# Mutating a nanobody against a Streptomyces acyl carrier protein

The target is an acyl carrier protein from Streptomyces: MKSEQSVHQALVALLDRTVEDLAPADIEWDSDLKDDLDIDSLARLEVIAAIEEHWSIKVPEEDAEELHTVRQTVDYIIEATNTPA

The starting nanobody, numbered sequentially like the target: EVQLVESGGGLVQPGGSLRLSCAASGVSLSIVEVGWFRQAPGKGREFVATHFKLGSLSRTNYADSVKGRFTISRDNAGNSVYLQMNSLRAEDTAVYYCLFRAYDKSRGYEVSYYWGQGTQVTVSS

Structure prediction before any mutation:
Amino acid sequence: MKSEQSVHQALVALLDRTVEDLAPADIEWDSDLKDDLDIDSLARLEVIAAIEEHWSIKVPEEDAEELHTVRQTVDYIIEATNTPA
Amino acid sequence: EVQLVESGGGLVQPGGSLRLSCAASGVSLSIVEVGWFRQAPGKGREFVATHFKLGSLSRTNYADSVKGRFTISRDNAGNSVYLQMNSLRAEDTAVYYCLFRAYDKSRGYEVSYYWGQGTQVTVSS
Repeated sequence: MKSEQSVHQALVALLDRTVEDLAPADIEWDSDLKDDLDIDSLARLEVIAAIEEHWSIKVPEEDAEELHTVRQTVDYIIEATNTPA
Repeated sequence: EVQLVESGGGLVQPGGSLRLSCAASGVSLSIVEVGWFRQAPGKGREFVATHFKLGSLSRTNYADSVKGRFTISRDNAGNSVYLQMNSLRAEDTAVYYCLFRAYDKSRGYEVSYYWGQGTQVTVSS
């Protein structure tokens, strides 16, 4: 099982390198991806693809739509990596 | 305010079965994880079972001491959780508590933990 902190650190780095004008210092656990981090629909697709590649998981569109905050996204990644594809 | 109400406890003989229920009332929450914990006399509260669900992902975990005998389940509507307890033993005697971990949409999806007040299960011949 991957630790919550290690997943969080990797996700912050992924967001920094995937989303323009987003600094790691601005990414908080309770940050809303759309409203706080300004991740629009195109950027969201890119972030989801990067998550799928980094952790070798699948994130169906209906699941991606439920990921509102950094914390929810970390929770999802942890559970998805503990479930074989 | 969210209130969790447990029910279904009682006195049962060894080898018997009970089904515990836990229902949330008072709010509509995005409940991501439900669980059961128990506390025997003179001991700390111990993990029994959890069920995680976020989107299409779900995962169920059991303490080794109950695996194969207890089954956690959840209503599709999401506000009720159950614990089916089979092949009960004297060591299962405890107060059983349900736990909800939920995101509160009105508070920026902050995570909150809600505990029930507990229901007594006594396994005695």

All structures and binding outcomes here are computed, and none has been measured.

## Trial 1: R101K

What if lysine replaces arginine in the binder's CDR3?

Prediction: Affinity rises, and this design becomes the template. Both side chains form a salt bridge with Asp75 on a target helix, so the contacts don't explain the preference.

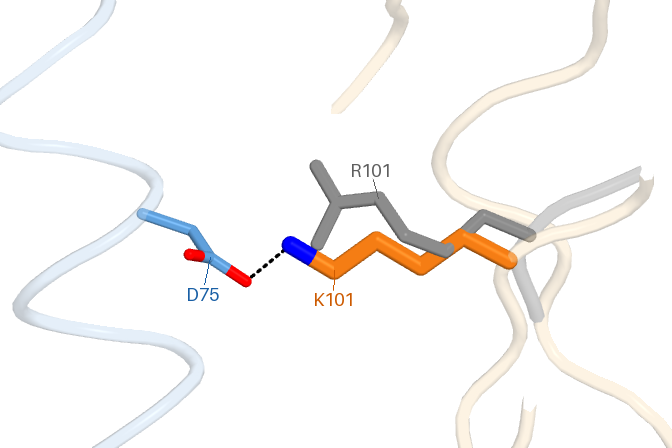
R101K beside target Asp75, with the old side chain gray, the new one orange and the target's residues blue. The close-ups each come from a single predicted structure, whose polar contacts are dashed; only those that persist from model to model count as bonds in the text.

## Trial 2: K101Y and Y103D

How do tyrosine and aspartate fare in CDR3?

Prediction: Affinity falls sharply, with no reliable binding pose. Tyrosine cannot replace Lys101's salt bridge to target Asp75. Binder Tyr103 lay against target Gln72 and hydrogen-bonded to Asp75, which an aspartate may instead repel.

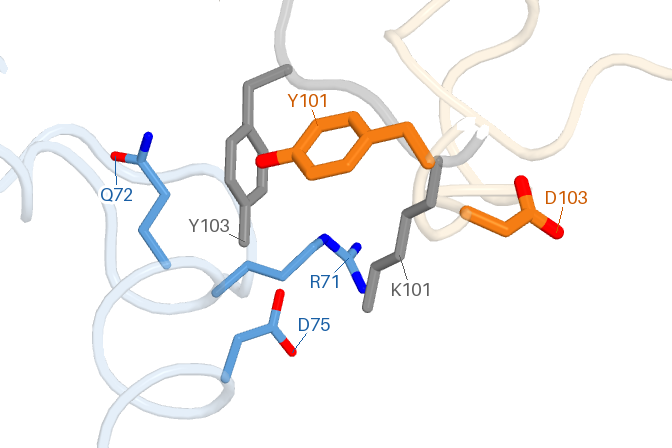
K101Y and Y103D overlaid on the template's pose, near target Arg71, Gln72 and Asp75.

## Trial 3: F52Y, G55F, L57D and Y109D

What comes of adding aromatics and acids together?

Prediction: These mutations greatly diminish binding and leave the nanobody's placement uncertain. In CDR2, Leu57 rested on target Tyr76, Glu79 and Ala80, probably a poor place for an acid. In CDR3, Y109D removes a ring that touched target His68 and Gln72. No single mutation can be blamed.

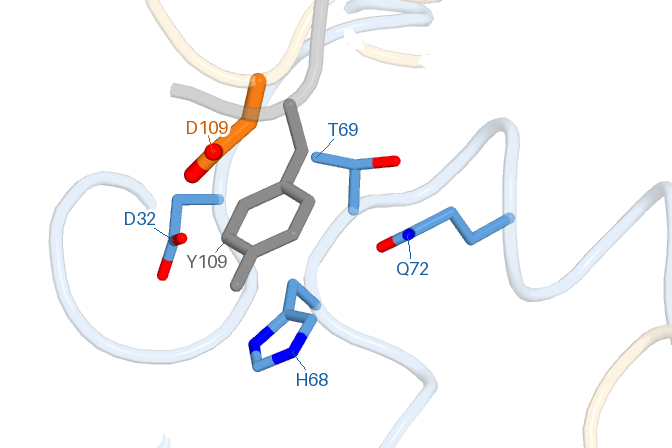
Y109D overlaid on the template's pose, near target His68, Thr69 and Gln72.

## Trial 4: V32I, F52Y, S56T and V111E

What about changing all three CDRs?

Prediction: The set boosts binding and becomes the template. In CDR1, Ile32 reaches target Gln72, where valine made no lasting contact. Tyr52 meets target Glu79 as phenylalanine did. Thr56 keeps serine's hydrogen bonds to target Asp63 and adds packing against Glu62 and Asp63.

Binder Glu111 trades valine's contact with target Arg71 for a hydrogen bond to Gln72, despite the like-charged Asp75 nearby. Binder Tyr109 gains a backbone hydrogen bond with Gln72, while Tyr103 loses its hold on Gln72 and Asp75.

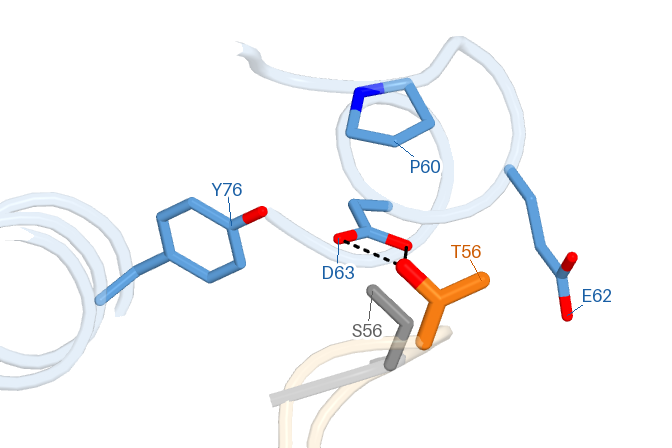
S56T beside target Pro60, Glu62, Asp63 and Tyr76.

## Trial 5: E111S

Does a small, neutral residue suit binder position 111?

Prediction: Affinity drops steeply. Ser111 only grazes target Arg71, and binder positions 111 and 109 both lose their hydrogen bonds to target Gln72. Glutamate's reach seems to outweigh any repulsion from target Asp75.

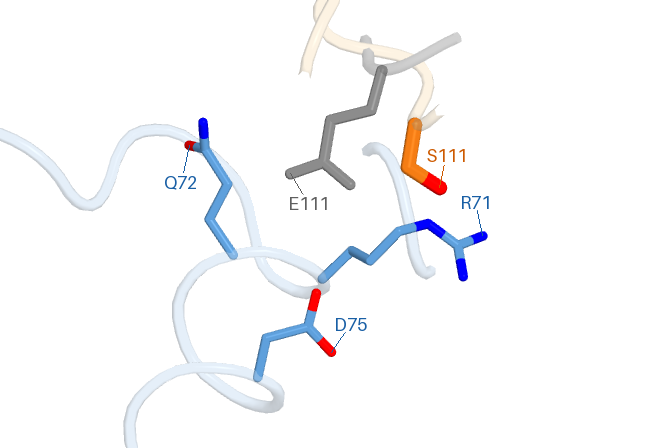
E111S near target Arg71, Gln72 and Asp75.

## Trial 6: Y52F, L54I, T56S and E110Y

How do three conservative CDR2 swaps combine with a CDR3 tyrosine?

Prediction: Binding is greatly diminished. Phe52 still touches target Glu79, but Ile54 loses leucine's contact with target Glu66, and Ser56 gives up threonine's packing. Tyr110 fails to keep glutamate's contact with target Asp30. Several small losses may add up.

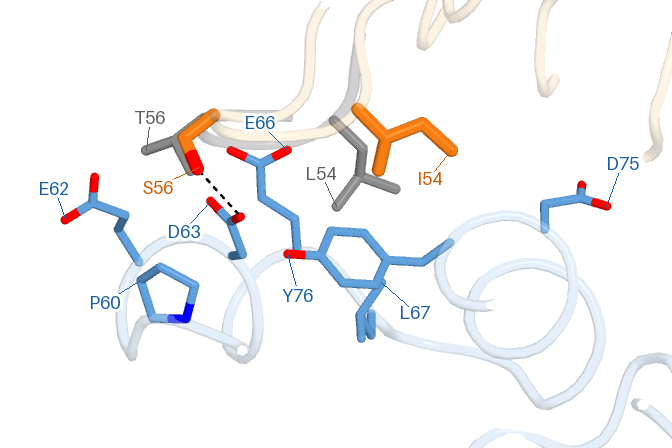
L54I and T56S near target Glu62, Asp63, Glu66, Leu67 and Tyr76.

## Trial 7: T56N, R59M, K101N and Y109E

What happens when two positive charges go and an acid arrives?

Prediction: Affinity plunges, and no dependable pose emerges. Asparagine cannot supply Lys101's salt bridge, nor methionine Arg59's hydrogen bonds to target Thr83 and the Glu79 backbone. The binder also becomes more negative, which likely suits this acidic surface poorly.

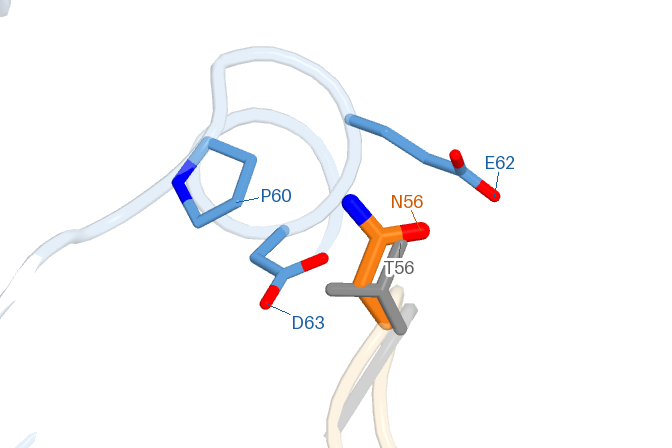
T56N overlaid on the template's pose, near target Pro60, Glu62 and Asp63.

## Trial 8: Y52I

Can a branched side chain stand in for this CDR2 ring?

Prediction: Affinity falls a long way. Tyrosine lay against target Glu79, which isoleucine scarcely reaches. Binder Ile32 also loses target Gln72, and Leu54 trades target Glu66 for Glu79, suggesting that tyrosine helps position the interface.

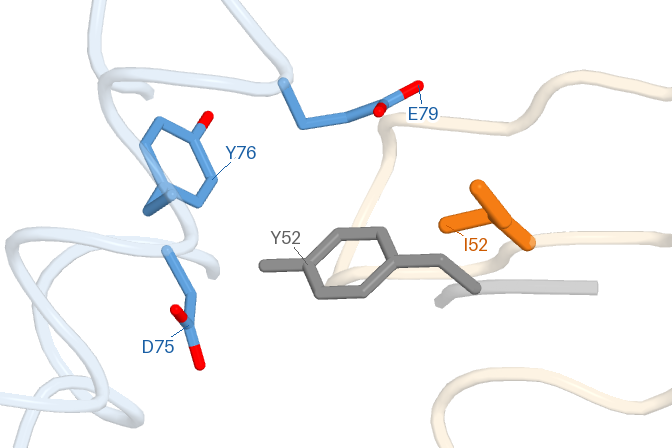
Y52I near target Asp75, Tyr76 and Glu79.

## Trial 9: L54H and L57E

How do polar residues compare with CDR2's leucines?

Prediction: The pair severely diminishes binding, with no trustworthy pose. The leucines flanked target Tyr76, with Leu54 also touching Glu66 and Leu67, and Leu57 touching Glu79 and Ala80. This patch probably prefers nonpolar partners.

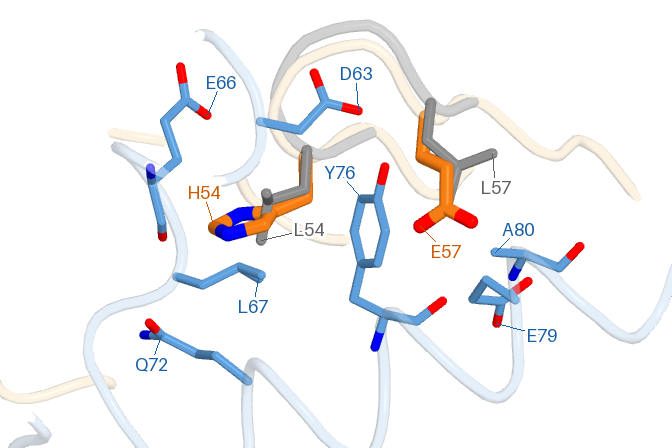
L54H and L57E overlaid on the template's pose, near target Leu67, Tyr76, Glu79 and Ala80.

## Trial 10: I32F, Y52S, L57F and Y103N

What if the binder's aromatic rings are redistributed?

Prediction: Affinity drops sharply, and the complex cannot be placed with confidence. Phenylalanine may be too bulky where Ile32 met target Gln72 or Leu57 met target Tyr76. Serine removes the ring beside target Glu79, while Tyr103 had little contact to lose.

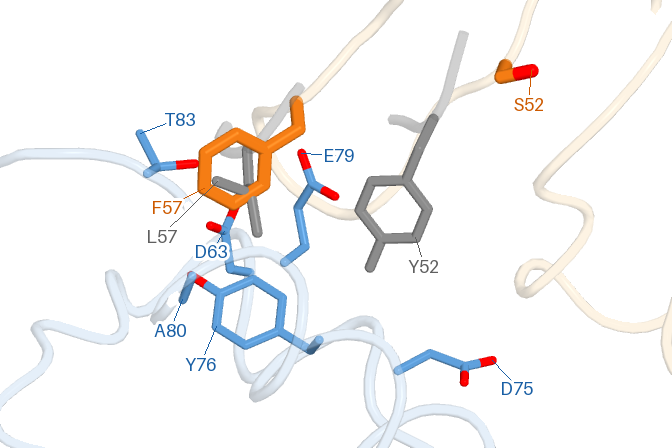
L57F and Y52S near target Tyr76, Glu79 and Ala80.

## Trial 11: Y52F

What does removing just a hydroxyl do?

Prediction: Binding is greatly diminished, with no settled pose. Tyr52 touched target Glu79, but so did phenylalanine in earlier designs. The template favors tyrosine for reasons the contacts don't reveal.

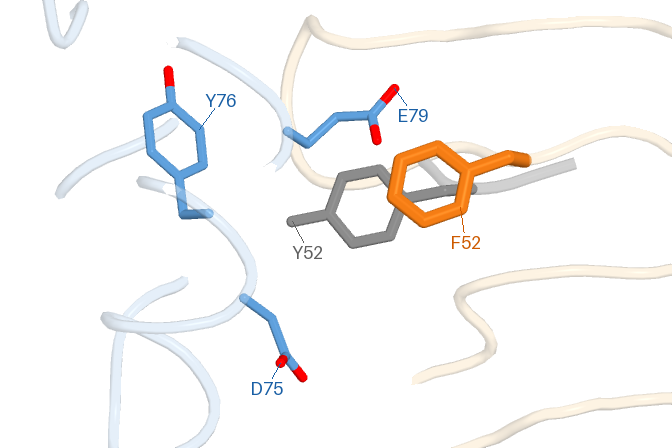
Y52F near target Asp75, Tyr76 and Glu79.

## Trial 12: L54R

How does an extra positive charge in CDR2 fare?

Prediction: Affinity falls steeply. Arg54 gains a salt bridge with target Asp75 and touches Gln72 and Tyr76, but abandons Glu66 and Leu67. Binder Ile32 loses Gln72 too. The new charge pair apparently cannot repay the lost packing.

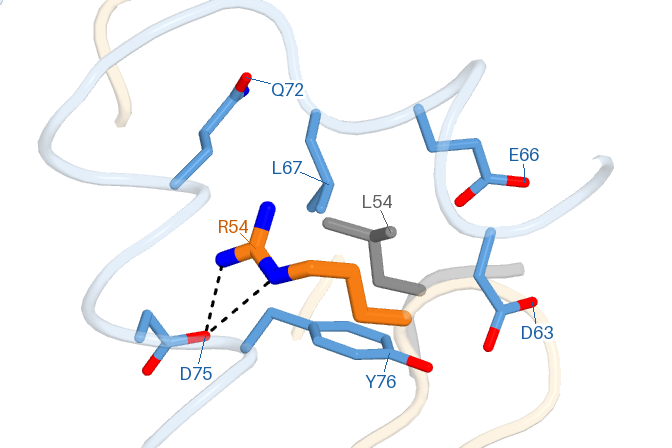
L54R near target Glu66, Leu67, Gln72, Asp75 and Tyr76.

## Trial 13: L57N, R59Y, Y109T and E111H

What follows from polar replacements across CDR2 and CDR3?

Prediction: These greatly diminish binding, leaving the pose unresolved. Leu57 and Arg59 both engaged target Glu79, while Tyr109 and Glu111 both hydrogen-bonded to target Gln72. Disturbing both regions may be too much.

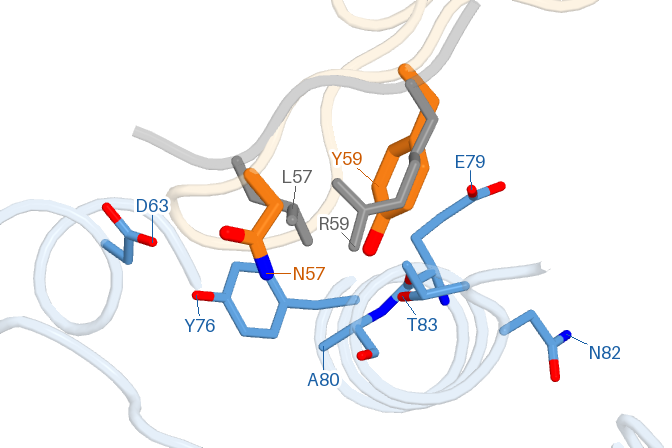
R59Y and L57N overlaid on the template's pose, near target Tyr76, Glu79, Ala80 and Thr83.

## Trial 14: T56I and R59S

Can CDR2 exchange a hydroxyl for bulk and shorten its arginine?

Prediction: Affinity suffers a large fall, with no credible pose. Isoleucine lacks the hydroxyl that Thr56 offered target Asp63, and serine is probably too short for Arg59's hydrogen bonds to target Glu79 and Thr83.

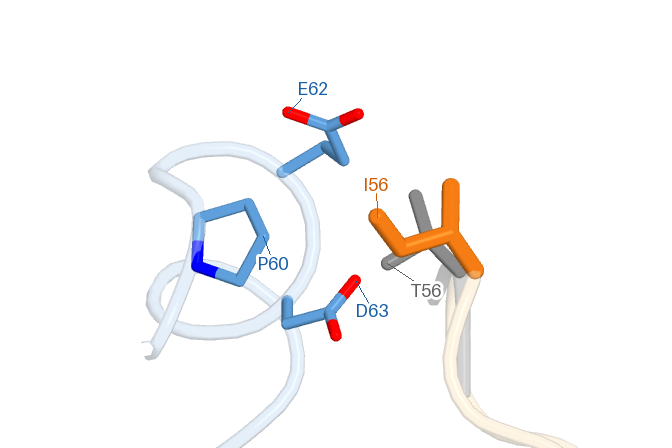
T56I near target Pro60, Glu62 and Asp63.

## Trial 15: Y109G and E110R

What happens when CDR3 loses a ring and reverses a charge?

Prediction: Binding is sharply diminished. Gly109 merely brushes target Thr69, giving up tyrosine's contacts with His68 and Gln72. Arg110 hardly reaches target Asp30, so the opposite charges probably offer little compensation.

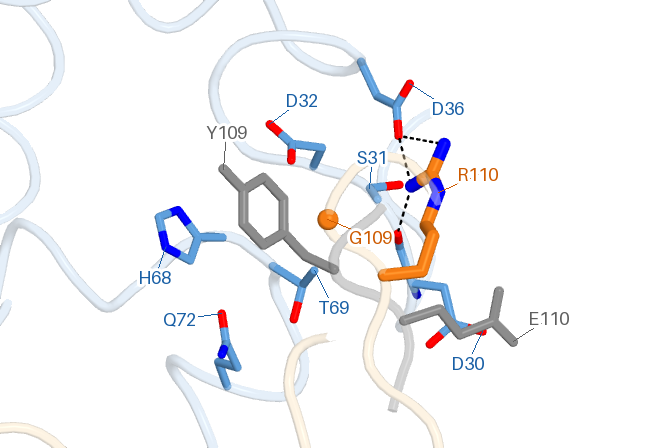
Y109G and E110R near target Asp30, His68, Thr69 and Gln72.

## Trial 16: I31T and E110K

How does lysine at binder position 110 fare alongside a CDR1 threonine?

Prediction: Affinity rises, and both mutations are kept. Lys110 touches Asp30 in a target loop, as glutamate did, but without the like-charge clash. That relief is a plausible cause, though untested alone. Binder position 31 has no persistent target contact before or after.

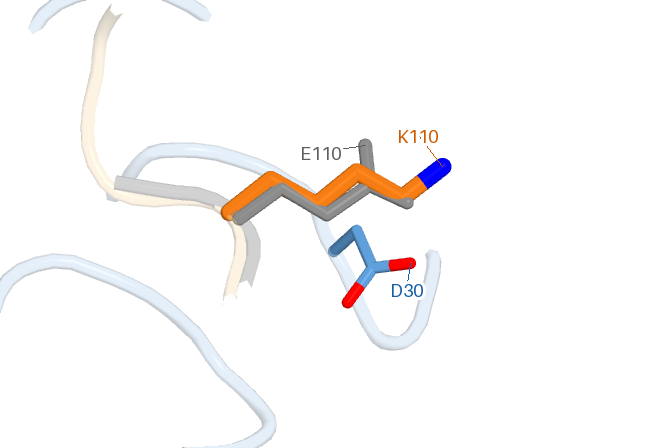
E110K beside target Asp30.

## The resulting design

The best design overall is: EVQLVESGGGLVQPGGSLRLSCAASGVSLSTIEVGWFRQAPGKGREFVATHYKLGTLSRTNYADSVKGRFTISRDNAGNSVYLQMNSLRAEDTAVYYCLFKAYDKSRGYKESYYWGQGTQVTVSS

It carries I31T, V32I, F52Y, S56T, R101K, E110K and V111E. Its modelled interface is confident, and its predicted affinity is far above the starting nanobody's.

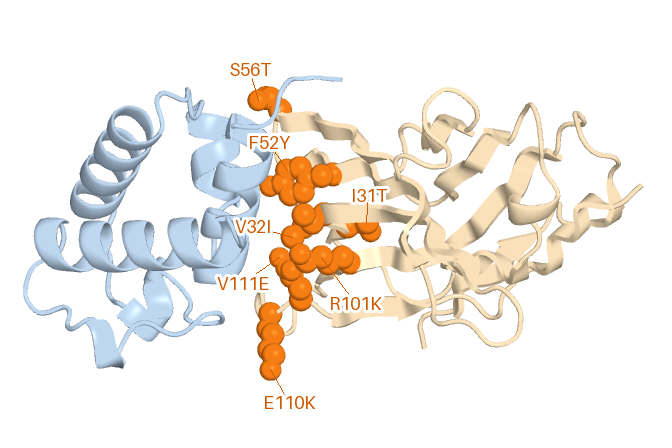
The final complex, with the target pale blue, the binder pale orange and side chains that differ from the start as orange spheres.

## What this target wants

The predictions favor close packing on this acidic, largely helical surface. In CDR2, that means leucines at 54 and 57 around target Tyr76, Tyr52 against Glu79, and Thr56 offering a hydroxyl to Asp63. Binder Arg59 supplies long-reaching hydrogen bonds to the target backbone at Glu79 and Asn82.

In CDR3, they favor lysine at 101 for target Asp75, tyrosine at 109 against His68, and probably lysine at 110 beside Asp30. Glutamate is preferred to serine at 111. In CDR1, Ile32 adds contact with target Gln72.

The predictions argue against replacing Tyr52, even with phenylalanine, and against trading Leu54's packing for a salt bridge. Making the leucines polar or removing the charge at 59 or 101 also looks unfavorable, though those mutations were only tried in combination.